# Designing an antibody Fv against a polymerase nucleotidyl transferase domain-containing protein

The target, a polymerase nucleotidyl transferase domain-containing protein (residues unprefixed): MDKKAVEIAKDFMGRVGKDFRISRGILFGSRARDDYLLDSDIDLLIVSEDFKGIFFTERMSRMYDFWDYGIPLETLCYTPEEFEKKRMQIGTVREAVKEGIEII

The starting Fv (heavy chain H:, light chain L:, each numbered sequentially): VH: EVQLVQSGAEVKKPGESLKISCKGSGYDFTSDDIGWVRQMPGKGLEWMGFINPSIDLINYAPSFQGQVTISADKSISTAYLQWSSLKASDTAMYYCARIPWSRPTGAFDSWGQGTLVTVSS VL: DIQMTQSPSSLSASVGDRVTITCRASQSISKRFAWYQQKPGKAPKLLIYAASSLESGVPSRFSGSGSGTDFTLTISSLQPEDFATYYCQQSHMGRRTFGQGTKVEIK

Predicted structure:
């Protein structure tokens, strides 16, 4: 577990949370497993009902507006309904729920 | 009113150490980041790095990594830029500037007046 | 890192002229983009943030446009006090790069 990545994720979720109602924030990928390379992205799964009606790429763009940490971000942005469906399927969301770190 | 007040001009010799300061007022110092910008005589602006006092995160531009130290003392709302051994090529104007999170666009909305550092034998 | 190519490097214009300065990013940066004005002996001053938003207290003759990789600063009617050097800046992912600057001289 990358402790600095967890601190960054918490700070980020706190700032985003002023504009978006976040129900789940999950740090996943190599930084959650402590097997990362120094230049690895921070991988975040973000669940918010406020993503409803927003196109997938616009959700990411809105998250990048809050990202000022000097480390690359990769993000998955779902509504609660999308998240519940995705977590039942084999794929990245299911693995993030299984092995990720709950920030919110 | 947001203000960033920098320490005064410095005249130094190569090999000497130096620590210059940037004191913020008129805002919650821990809410926003401070960036450092170098401007060599007659040249453009160069981003050096930043500090996020909220989580003590420090990041450097690649060409400045290992060349300077950025730090802060939150108790006195002050950011610092420090050299352990100055070179003549460090002669420049150094600015601090605020990166506000209330407008998370990454722009520098307030600038210090600058600190002129002259390094010559 | 993302390179910013600013053009022209210098220009001369008359009071009242429309002035256009461009910046090109080596990759897409969306709207994490700003313009600054710097007069001799002074700290830079923010003019435009988020590519097109005018900073408080900046005259309306200044405007910014663009997204992605191509950005433009326009001064609709150049004034004597606009003699300065102008810099663009990207801040994608919290890493920053300035353009090399454009010196604007009044004829």
């Amino acid at each position: 577990m990358d402790k600095k990545a967890v601190e960054i994720a918490k700070d980020f979720m706190g700032r985003v949370g002023k504009d978006f109602r976040i129900s789940r924030g999950i740090l996943f990928g190599s930084r959650a497993r402590d097997d990362y390379l120094l230049d690895s992205d921070i991988d975040l799964l973000i669940v918010s009902e406020d993503f409803k009606g927003i196109f997938f790429t616009e959700r990411m763009s809105r998250m990048y507006d809050f990202w000022d940490y000097g480390i690359p971000l990769e993000t998955l942005c779902y509504t609660p309904e999308e998240f519940e469906k995705k977590r039942m399927q084999i794929g990245t969301v299911r693995e993030a729920v299984k092995e990720g770190i709950e920030i919110i | 009113e947001v203000q960033l007040v920098q320490s005064g001009a410095e005249v130094k010799k190569p090999g000497e150490s130096l620590k210059i300061s940037c004191k913020g007022s008129g805002y919650d110092f821990t809410s926003d980041d401070i960036g450092w910008v170098r401007q060599m005589p007659g040249k453009g602006l160069e981003w050096m790095g930043f500090i996020n006092p909220s989580i003590d995160l420090i990041n450097y531009a690649p060409s400045f990594q290992g060349q300077v130290t950025i730090s802060a003392d939150k108790s006195i709302s002050t950011a610092y830029l420090q050299w352990s051994s100055l070179k003549a090529s460090d002669t420049a104007m150094y600015y601090c500037a605020r990166i506000p999170w209330s407008r998370p666009t990454g722009a520098f909305d307030s600038w210090g007046q600058g600190t002129l550092v002259t390094v010559s034998s | 890192d993302i390179q910013m190519t600013q053009s022209p490097s210098s220009l001369s214009a008359s009071v009242g002229d429309r002035v256009t300065i461009t910046c090109r990013a080596s990759q897409s940066i969306s709207k994490r983009f700003a313009w600054y004005q710097q007069k001799p002996g002074k700290a830079p001053k923010l003019l435009i943030y988020a590519a097109s938003s005018l900073e408080s207290g900046v005259p309306s003759r200044f405007s910014g446009s663009g997204s992605g990789t191509d950005f433009t600063l326009t001064i609709s009617s150049l004034q004597p006090e606009d003699f300065a050097t102008y810099y663009c800046q990207q801040s994608h992912m919290g890493r920053r790069t300035f353009g090399q600057g454009t010196k604007v001289e009044i004829k």

All structures and effects described here are a structural model's predictions, plausible but untested by experiment.

## Round 1

Problem: What do H:S31W, H:I55L and H:P104G do to the starting design?

Solution: The modelled interface deteriorates sharply. Glycine gives up H:Pro104's packing against target Phe66, and H:Trp101 also leaves Phe66 and Asp68 for other contacts. H:Leu55 trades Ile8 for Glu7, while H:Trp31 only grazes Asp11. Uncovering Phe66 may contribute, though no mutation is isolated.

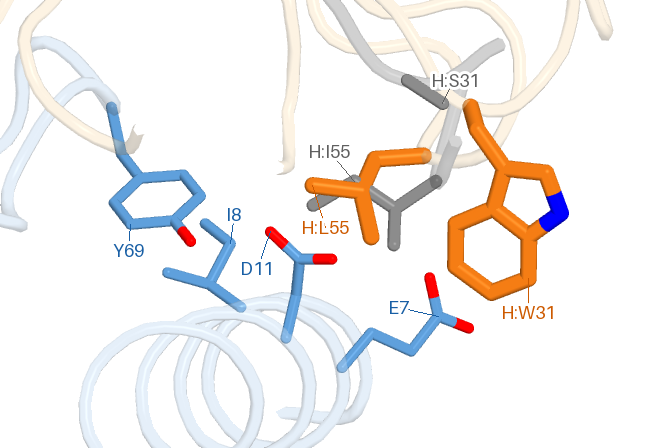
H:I55L and H:S31W near Glu7, Ile8, Asp11 and Tyr69, with old side chains gray, new ones orange and target residues blue. Only one of the repeated predictions is pictured each time, with dashes for its possible hydrogen bonds; the discussion ignores those that don't recur across predictions.

## Round 2

Problem: How does the design fare with H:N59L, L:R32F and L:R95S?

Solution: The predicted effect is strongly negative, and no reliable pose emerges. L:Arg32 normally forms a salt bridge with Asp68 and a hydrogen bond to the Asp65 backbone. Phenylalanine can do neither, a likely cost alongside removing L:Arg95, which rests on Gly70.

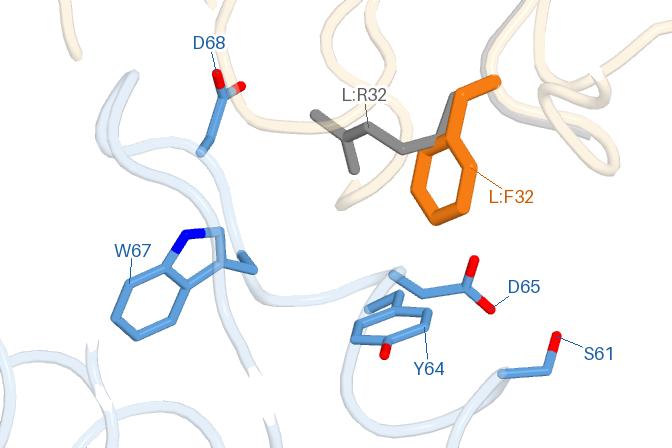
L:R32F laid onto the earlier pose, near Asp65 and Asp68.

## Round 3

Problem: What follows from H:L57M, L:R32K and L:R95I?

Solution: The modelled interface deteriorates. L:Lys32 keeps the Asp68 salt bridge, L:Ile95 still meets Gly70, and H:Met57 holds Ile8 and Tyr69 but loses Lys4. So much survives that the contacts explain little.

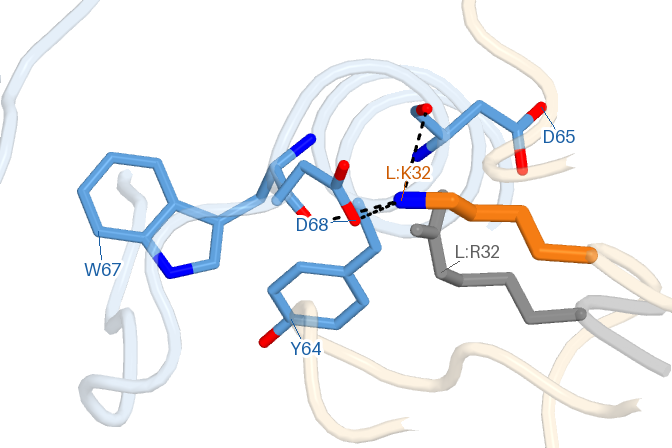
L:R32K beside Asp65, Trp67 and Asp68.

## Round 4

Problem: Suppose we make H:S54K, H:W101R and L:M93N. What happens?

Solution: The predicted effect is about neutral. H:Lys54 turns a hydrogen bond with Asp11 into a salt bridge. H:Arg101 bonds to Tyr69 but sheds most of tryptophan's packing and sits near the like-charged Arg15. L:Asn93 swaps broad hydrophobic contact for hydrogen bonds to Trp67, Gly70 and Ile71. Gains and losses may cancel, and nothing is kept.

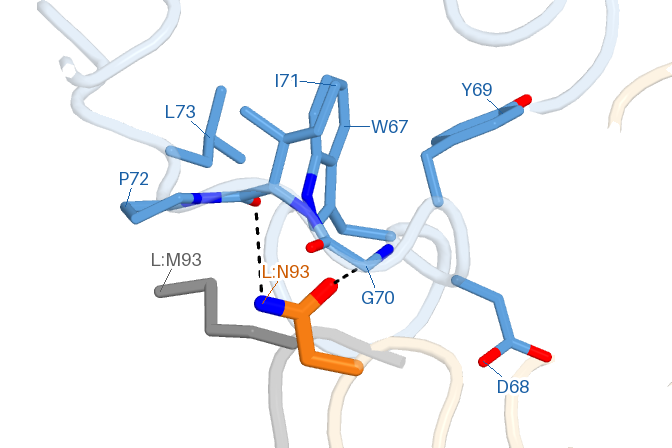
L:M93N against the target stretch from Trp67 to Leu73.

## Round 5

Problem: Where do H:D56G, H:N59K and L:R95Y take the design?

Solution: Their predicted effect is negative. H:Lys59 gains packing against Gly70 and Ile71, and L:Tyr95 bonds to the Gly70 backbone, while H:Trp101 loses Phe66. Glycine might loosen CDR-H2, but the contacts give no clear cause.

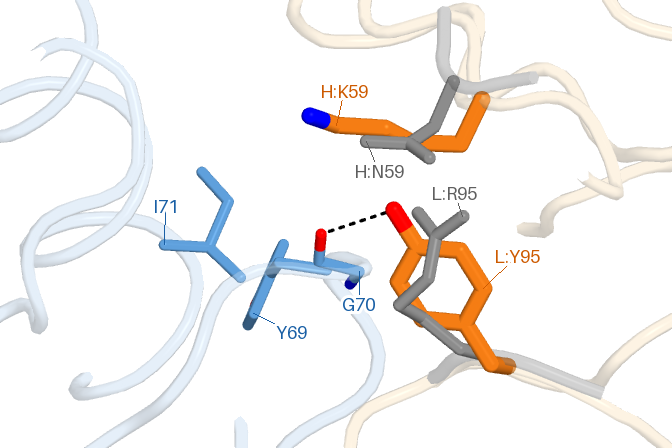
H:N59K and L:R95Y around Tyr69, Gly70 and Ile71.

## Round 6

Problem: What would you expect from L:G94A with L:R96Y, both in CDR-L3?

Solution: The modelled interface deteriorates badly, leaving no trustworthy pose. L:Gly94 ordinarily skims the target's Trp67–Gly70 loop, where even a methyl group might alter the fit. Tyrosine also cannot reproduce L:Arg96's salt bridge with Asp68. Either mutation could be responsible.

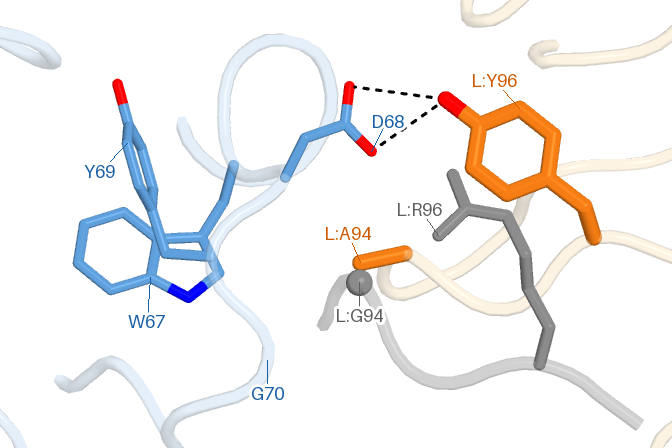
L:G94A and L:R96Y by the Trp67–Gly70 loop.

## Round 7

Problem: How does CDR-H2 respond to H:N52E and H:I55W?

Solution: The predicted effect is severely negative, and the Fv cannot be placed with confidence. H:Ile55 had nestled among Ile8, Asp11 and Tyr69, where tryptophan may be too bulky. H:Glu52 could also bring a repelling charge toward Asp11.

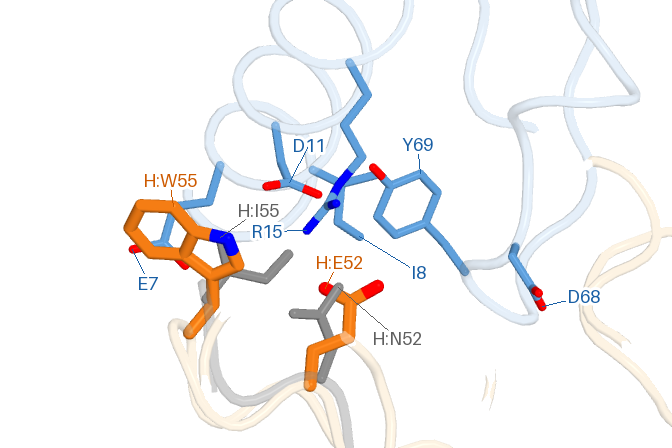
H:I55W and H:N52E laid onto the earlier pose, near Ile8, Asp11 and Tyr69.

## Round 8

Problem: What comes of H:I55L, H:L57M and H:P104D?

Solution: The modelled interface deteriorates greatly, with no dependable pose. The first two mutations reshape side chains that lie against Ile8 and Tyr69. The third replaces a proline covering Phe66 with an acid, plausibly a poor match for a stretch containing Asp65 and Asp68.

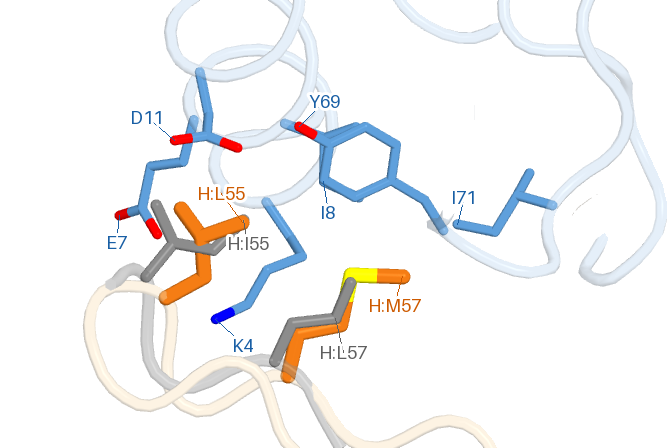
H:I55L and H:L57M near Lys4, Ile8 and Tyr69.

## Round 9

Problem: Which way do H:D33I and H:N52S move the prediction?

Solution: The modelled interface holds roughly level. H:Ile33 replaces an acid near Asp68 with packing, while H:Ser52 has no lasting contact. Hydrogen bonds appear elsewhere, perhaps offset by lost packing against Lys4, Asp11 and Phe66. The starting sequence remains the working design.

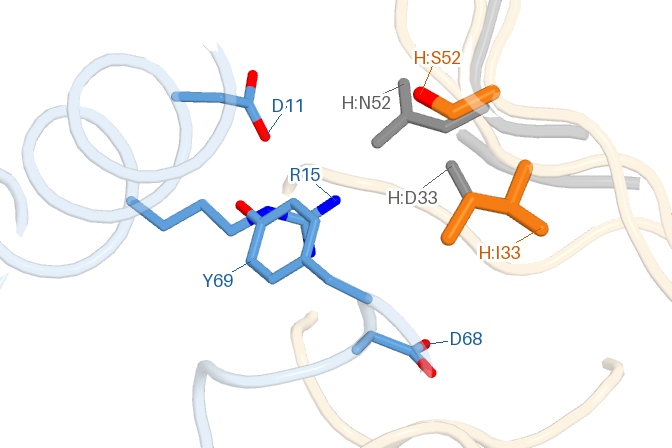
H:D33I and H:N52S with Asp11, Arg15, Asp68 and Tyr69.

## Round 10

Problem: What is the result of H:N52Q, H:I99V and H:W101R?

Solution: The predicted effect is positive, and all three enter the working design. The longer H:Gln52 bonds to Arg15 and the Asp68 backbone and leans on Tyr69. H:Arg101 forms a salt bridge with Asp11 despite nearby Arg15, while H:Val99 stays marginal. Better polar pairing probably outweighs the lost aromatic packing, though H:W101R also appeared in neutral round 4, so the credit belongs to the set.

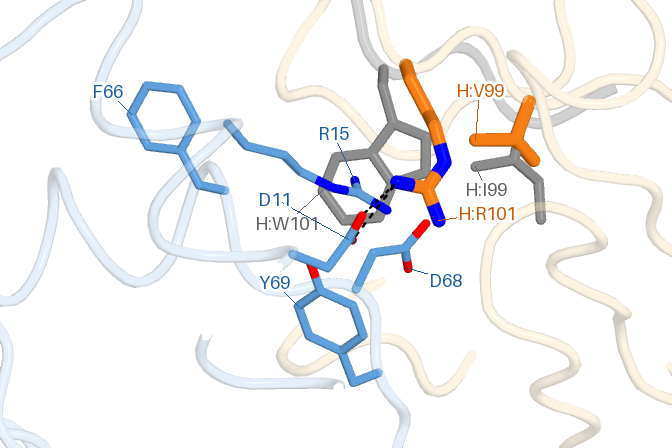
H:W101R and H:I99V near Asp11, Arg15 and Asp68.

## Round 11

Problem: On this working design, what do H:T105V and L:M93N do?

Solution: The predicted effect is close to neutral, and neither is kept. H:Val105 settles against Asp65. L:Asn93 again bonds to Trp67, Gly70 and Ile71 but abandons Tyr64, Pro72 and Leu73, which suggests a roughly even trade of packing for hydrogen bonds.

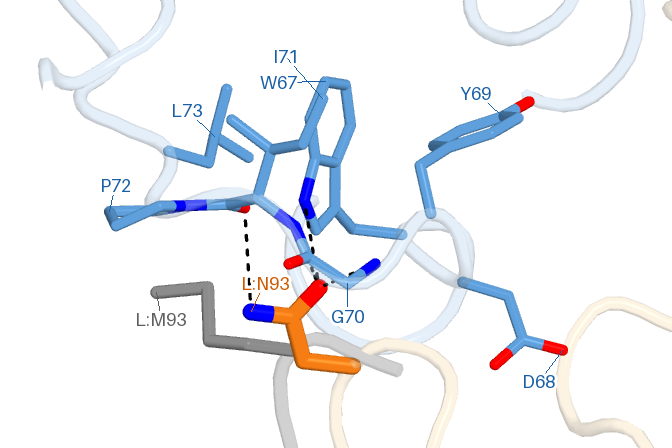
L:M93N beside Trp67, Gly70, Ile71, Pro72 and Leu73.

## Round 12

Problem: How do L:R32Q and L:G94S play out?

Solution: The modelled interface deteriorates steeply. L:Ser94 makes hydrogen bonds all along the Trp67–Gly70 loop, but neighbouring L:Met93 loses Leu73 and its backbone bond to Gly70. Uncharged L:Gln32 forfeits the Asp68 salt bridge. The new bonds apparently cannot repay the lost charge and altered fit.

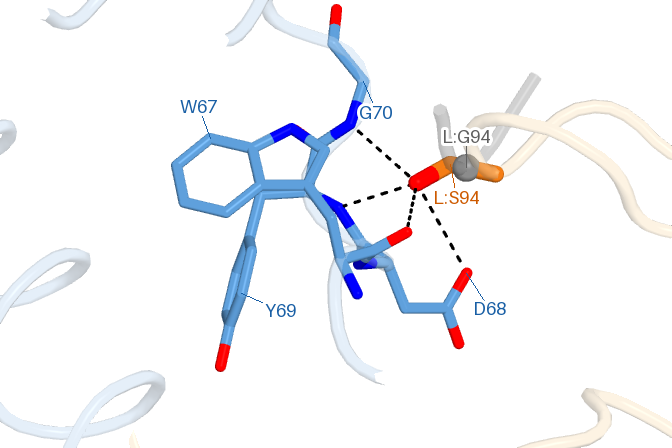
L:G94S against Trp67, Asp68, Tyr69 and Gly70.

## Round 13

Problem: What happens with H:S54K, H:T105V and L:F33L?

Solution: The modelled interface improves, and all three are carried forward. H:Lys54 pairs with Asp11, and H:Val105 adds packing and a backbone bond at Asp65. L:Leu33 makes no steady target contact but may reposition L:Arg32, which now forms a salt bridge with Asp65. Both heavy-chain mutations appeared in neutral rounds, so context seems to matter.

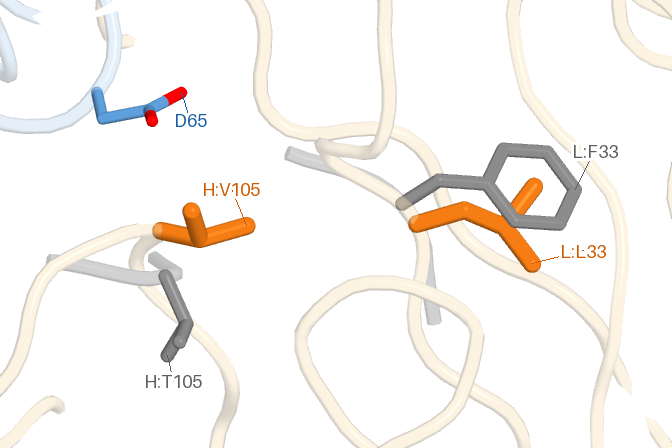
H:T105V and L:F33L shown with Asp65.

## Round 14

Problem: What is your forecast for H:I55L, L:S30E and L:R95Y?

Solution: The predicted effect is negative. H:Leu55 keeps the same partners, and L:Tyr95 gains a bond to Gly70. L:Glu30 retains the Ser61 hydrogen bond but places an acid near Asp65. That repulsion may hurt, as may the lost backbone bonds from H:Asp56 to Lys4 and from L:Gly94 to Trp67.

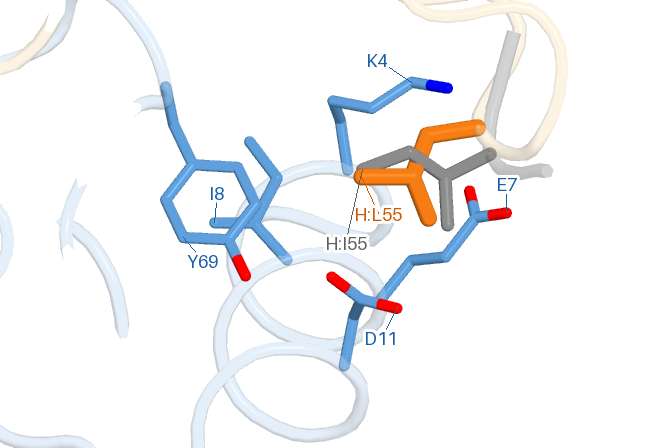
H:I55L among Lys4, Glu7, Asp11 and Tyr69.

## Round 15

Problem: How does the working design take H:Q52I, H:K54R and L:M93I?

Solution: The modelled interface fares about the same, so none is adopted. H:Ile52 keeps Tyr69 but drops the Asp68 backbone bond. H:Arg54 preserves its salt bridge with Asp11, although it nears Arg15 and H:Arg101 loses its own bridge. L:Ile93 may compensate through new backbone bonds to Tyr64 and Tyr69.

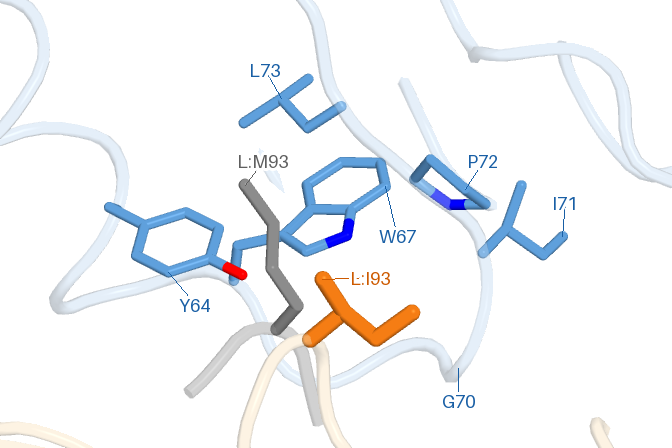
L:M93I near Tyr64, Gly70, Ile71 and Pro72.

## Round 16

Problem: What do H:I55V, H:D56G and L:G94R bring?

Solution: A large negative effect is predicted. The shorter H:Val55 loses Glu7, and H:Gly56 no longer bonds to Lys4. L:Arg94 loses glycine's backbone bond to Trp67, and L:Met93 gives up Leu73 and its Gly70 bond, as in round 12. The repetition suggests that a side chain replacing L:Gly94 disturbs how the two loops meet.

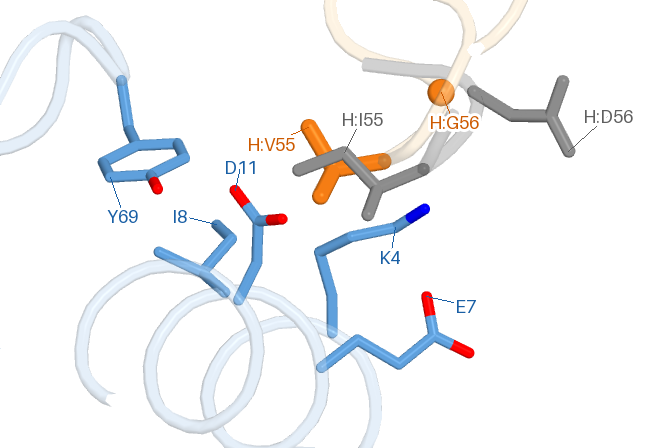
H:I55V and H:D56G near Lys4, Glu7, Asp11 and Tyr69.

## Round 17

Problem: Where do H:L57P and L:H92I lead?

Solution: The modelled interface deteriorates severely. Proline surrenders H:Leu57's packing against Lys4, Ile8 and Tyr69, and its neighbours lose hydrogen bonds to Lys4 and Tyr69, suggesting a distorted CDR-H2. L:His92 only brushed Tyr64, so its replacement is the less obvious suspect.

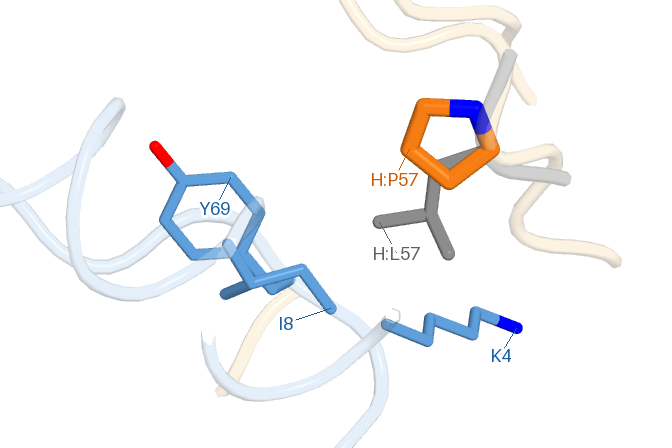
H:L57P facing Lys4, Ile8 and Tyr69.

## Round 18

Problem: What do you make of H:D33S with L:K31R?

Solution: The predicted effect is positive, and both are kept. H:Ser33 removes a negative charge beside Asp68, which now bonds to H:Gln52 while losing its salt bridge with L:Arg96. L:Arg31 pairs with Asp65, whereas lysine had no steady partner. Both mutations plausibly suit this acidic surface, but their shares cannot be separated.

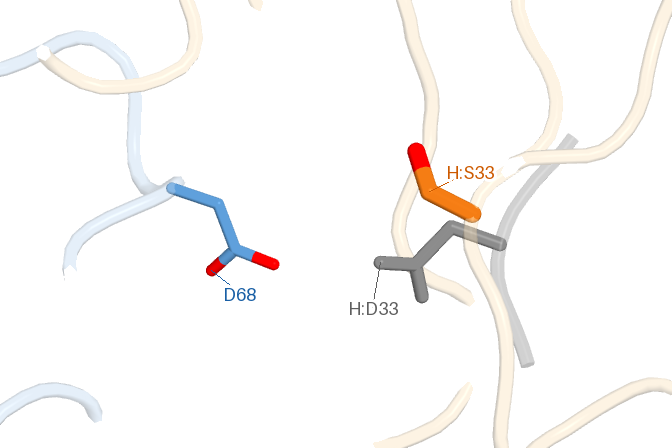
H:D33S next to Asp68.

## What this target wants

The best design combines rounds 10, 13 and 18, and its confidently modelled interface is far better than the starting one: VH: EVQLVQSGAEVKKPGESLKISCKGSGYDFTSDSIGWVRQMPGKGLEWMGFIQPKIDLINYAPSFQGQVTISADKSISTAYLQWSSLKASDTAMYYCARVPRSRPVGAFDSWGQGTLVTVSS VL: DIQMTQSPSSLSASVGDRVTITCRASQSISRRLAWYQQKPGKAPKLLIYAASSLESGVPSRFSGSGSGTDFTLTISSLQPEDFATYYCQQSHMGRRTFGQGTKVEIK

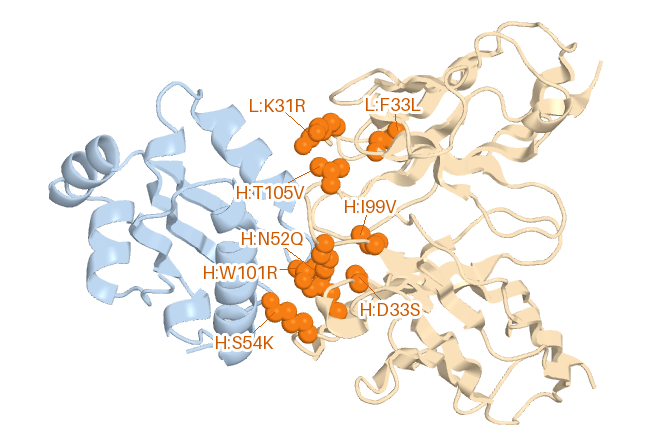
The final complex, with the target pale blue, the binder pale orange and side chains that differ from the start as orange spheres.

The predictions favor positive charge facing the target's aspartates: H:Lys54 at Asp11, H:Arg101 at Asp11 and Asp68, and L:Arg31 and L:Arg32 at Asp65. Nearby, they favor uncharged polar residues, namely H:Gln52, H:Ser33 and L:Ser30.

For packing, they favor medium-sized aliphatic H:Ile55 and H:Leu57 against Ile8 and Tyr69, aromatic H:Phe50 over Tyr69, and compact H:Pro104 and H:Val105 along Asp65–Phe66. In CDR-L3, L:Met93 and L:Gly94 pair their backbones with Gly70 and Trp67. Asparagine or isoleucine appears tolerable in place of that methionine, whereas every variant replacing the glycine fares far worse.

The predictions argue against acids near the aspartates, proline at H:57 and loss of charge at L:32. Every variant replacing H:Ile55, H:Pro104 or L:Arg95 also falls behind, always alongside other mutations. Above all, they favor matching charges while preserving the backbone fit, since extra hydrogen bonds alone do not reliably help.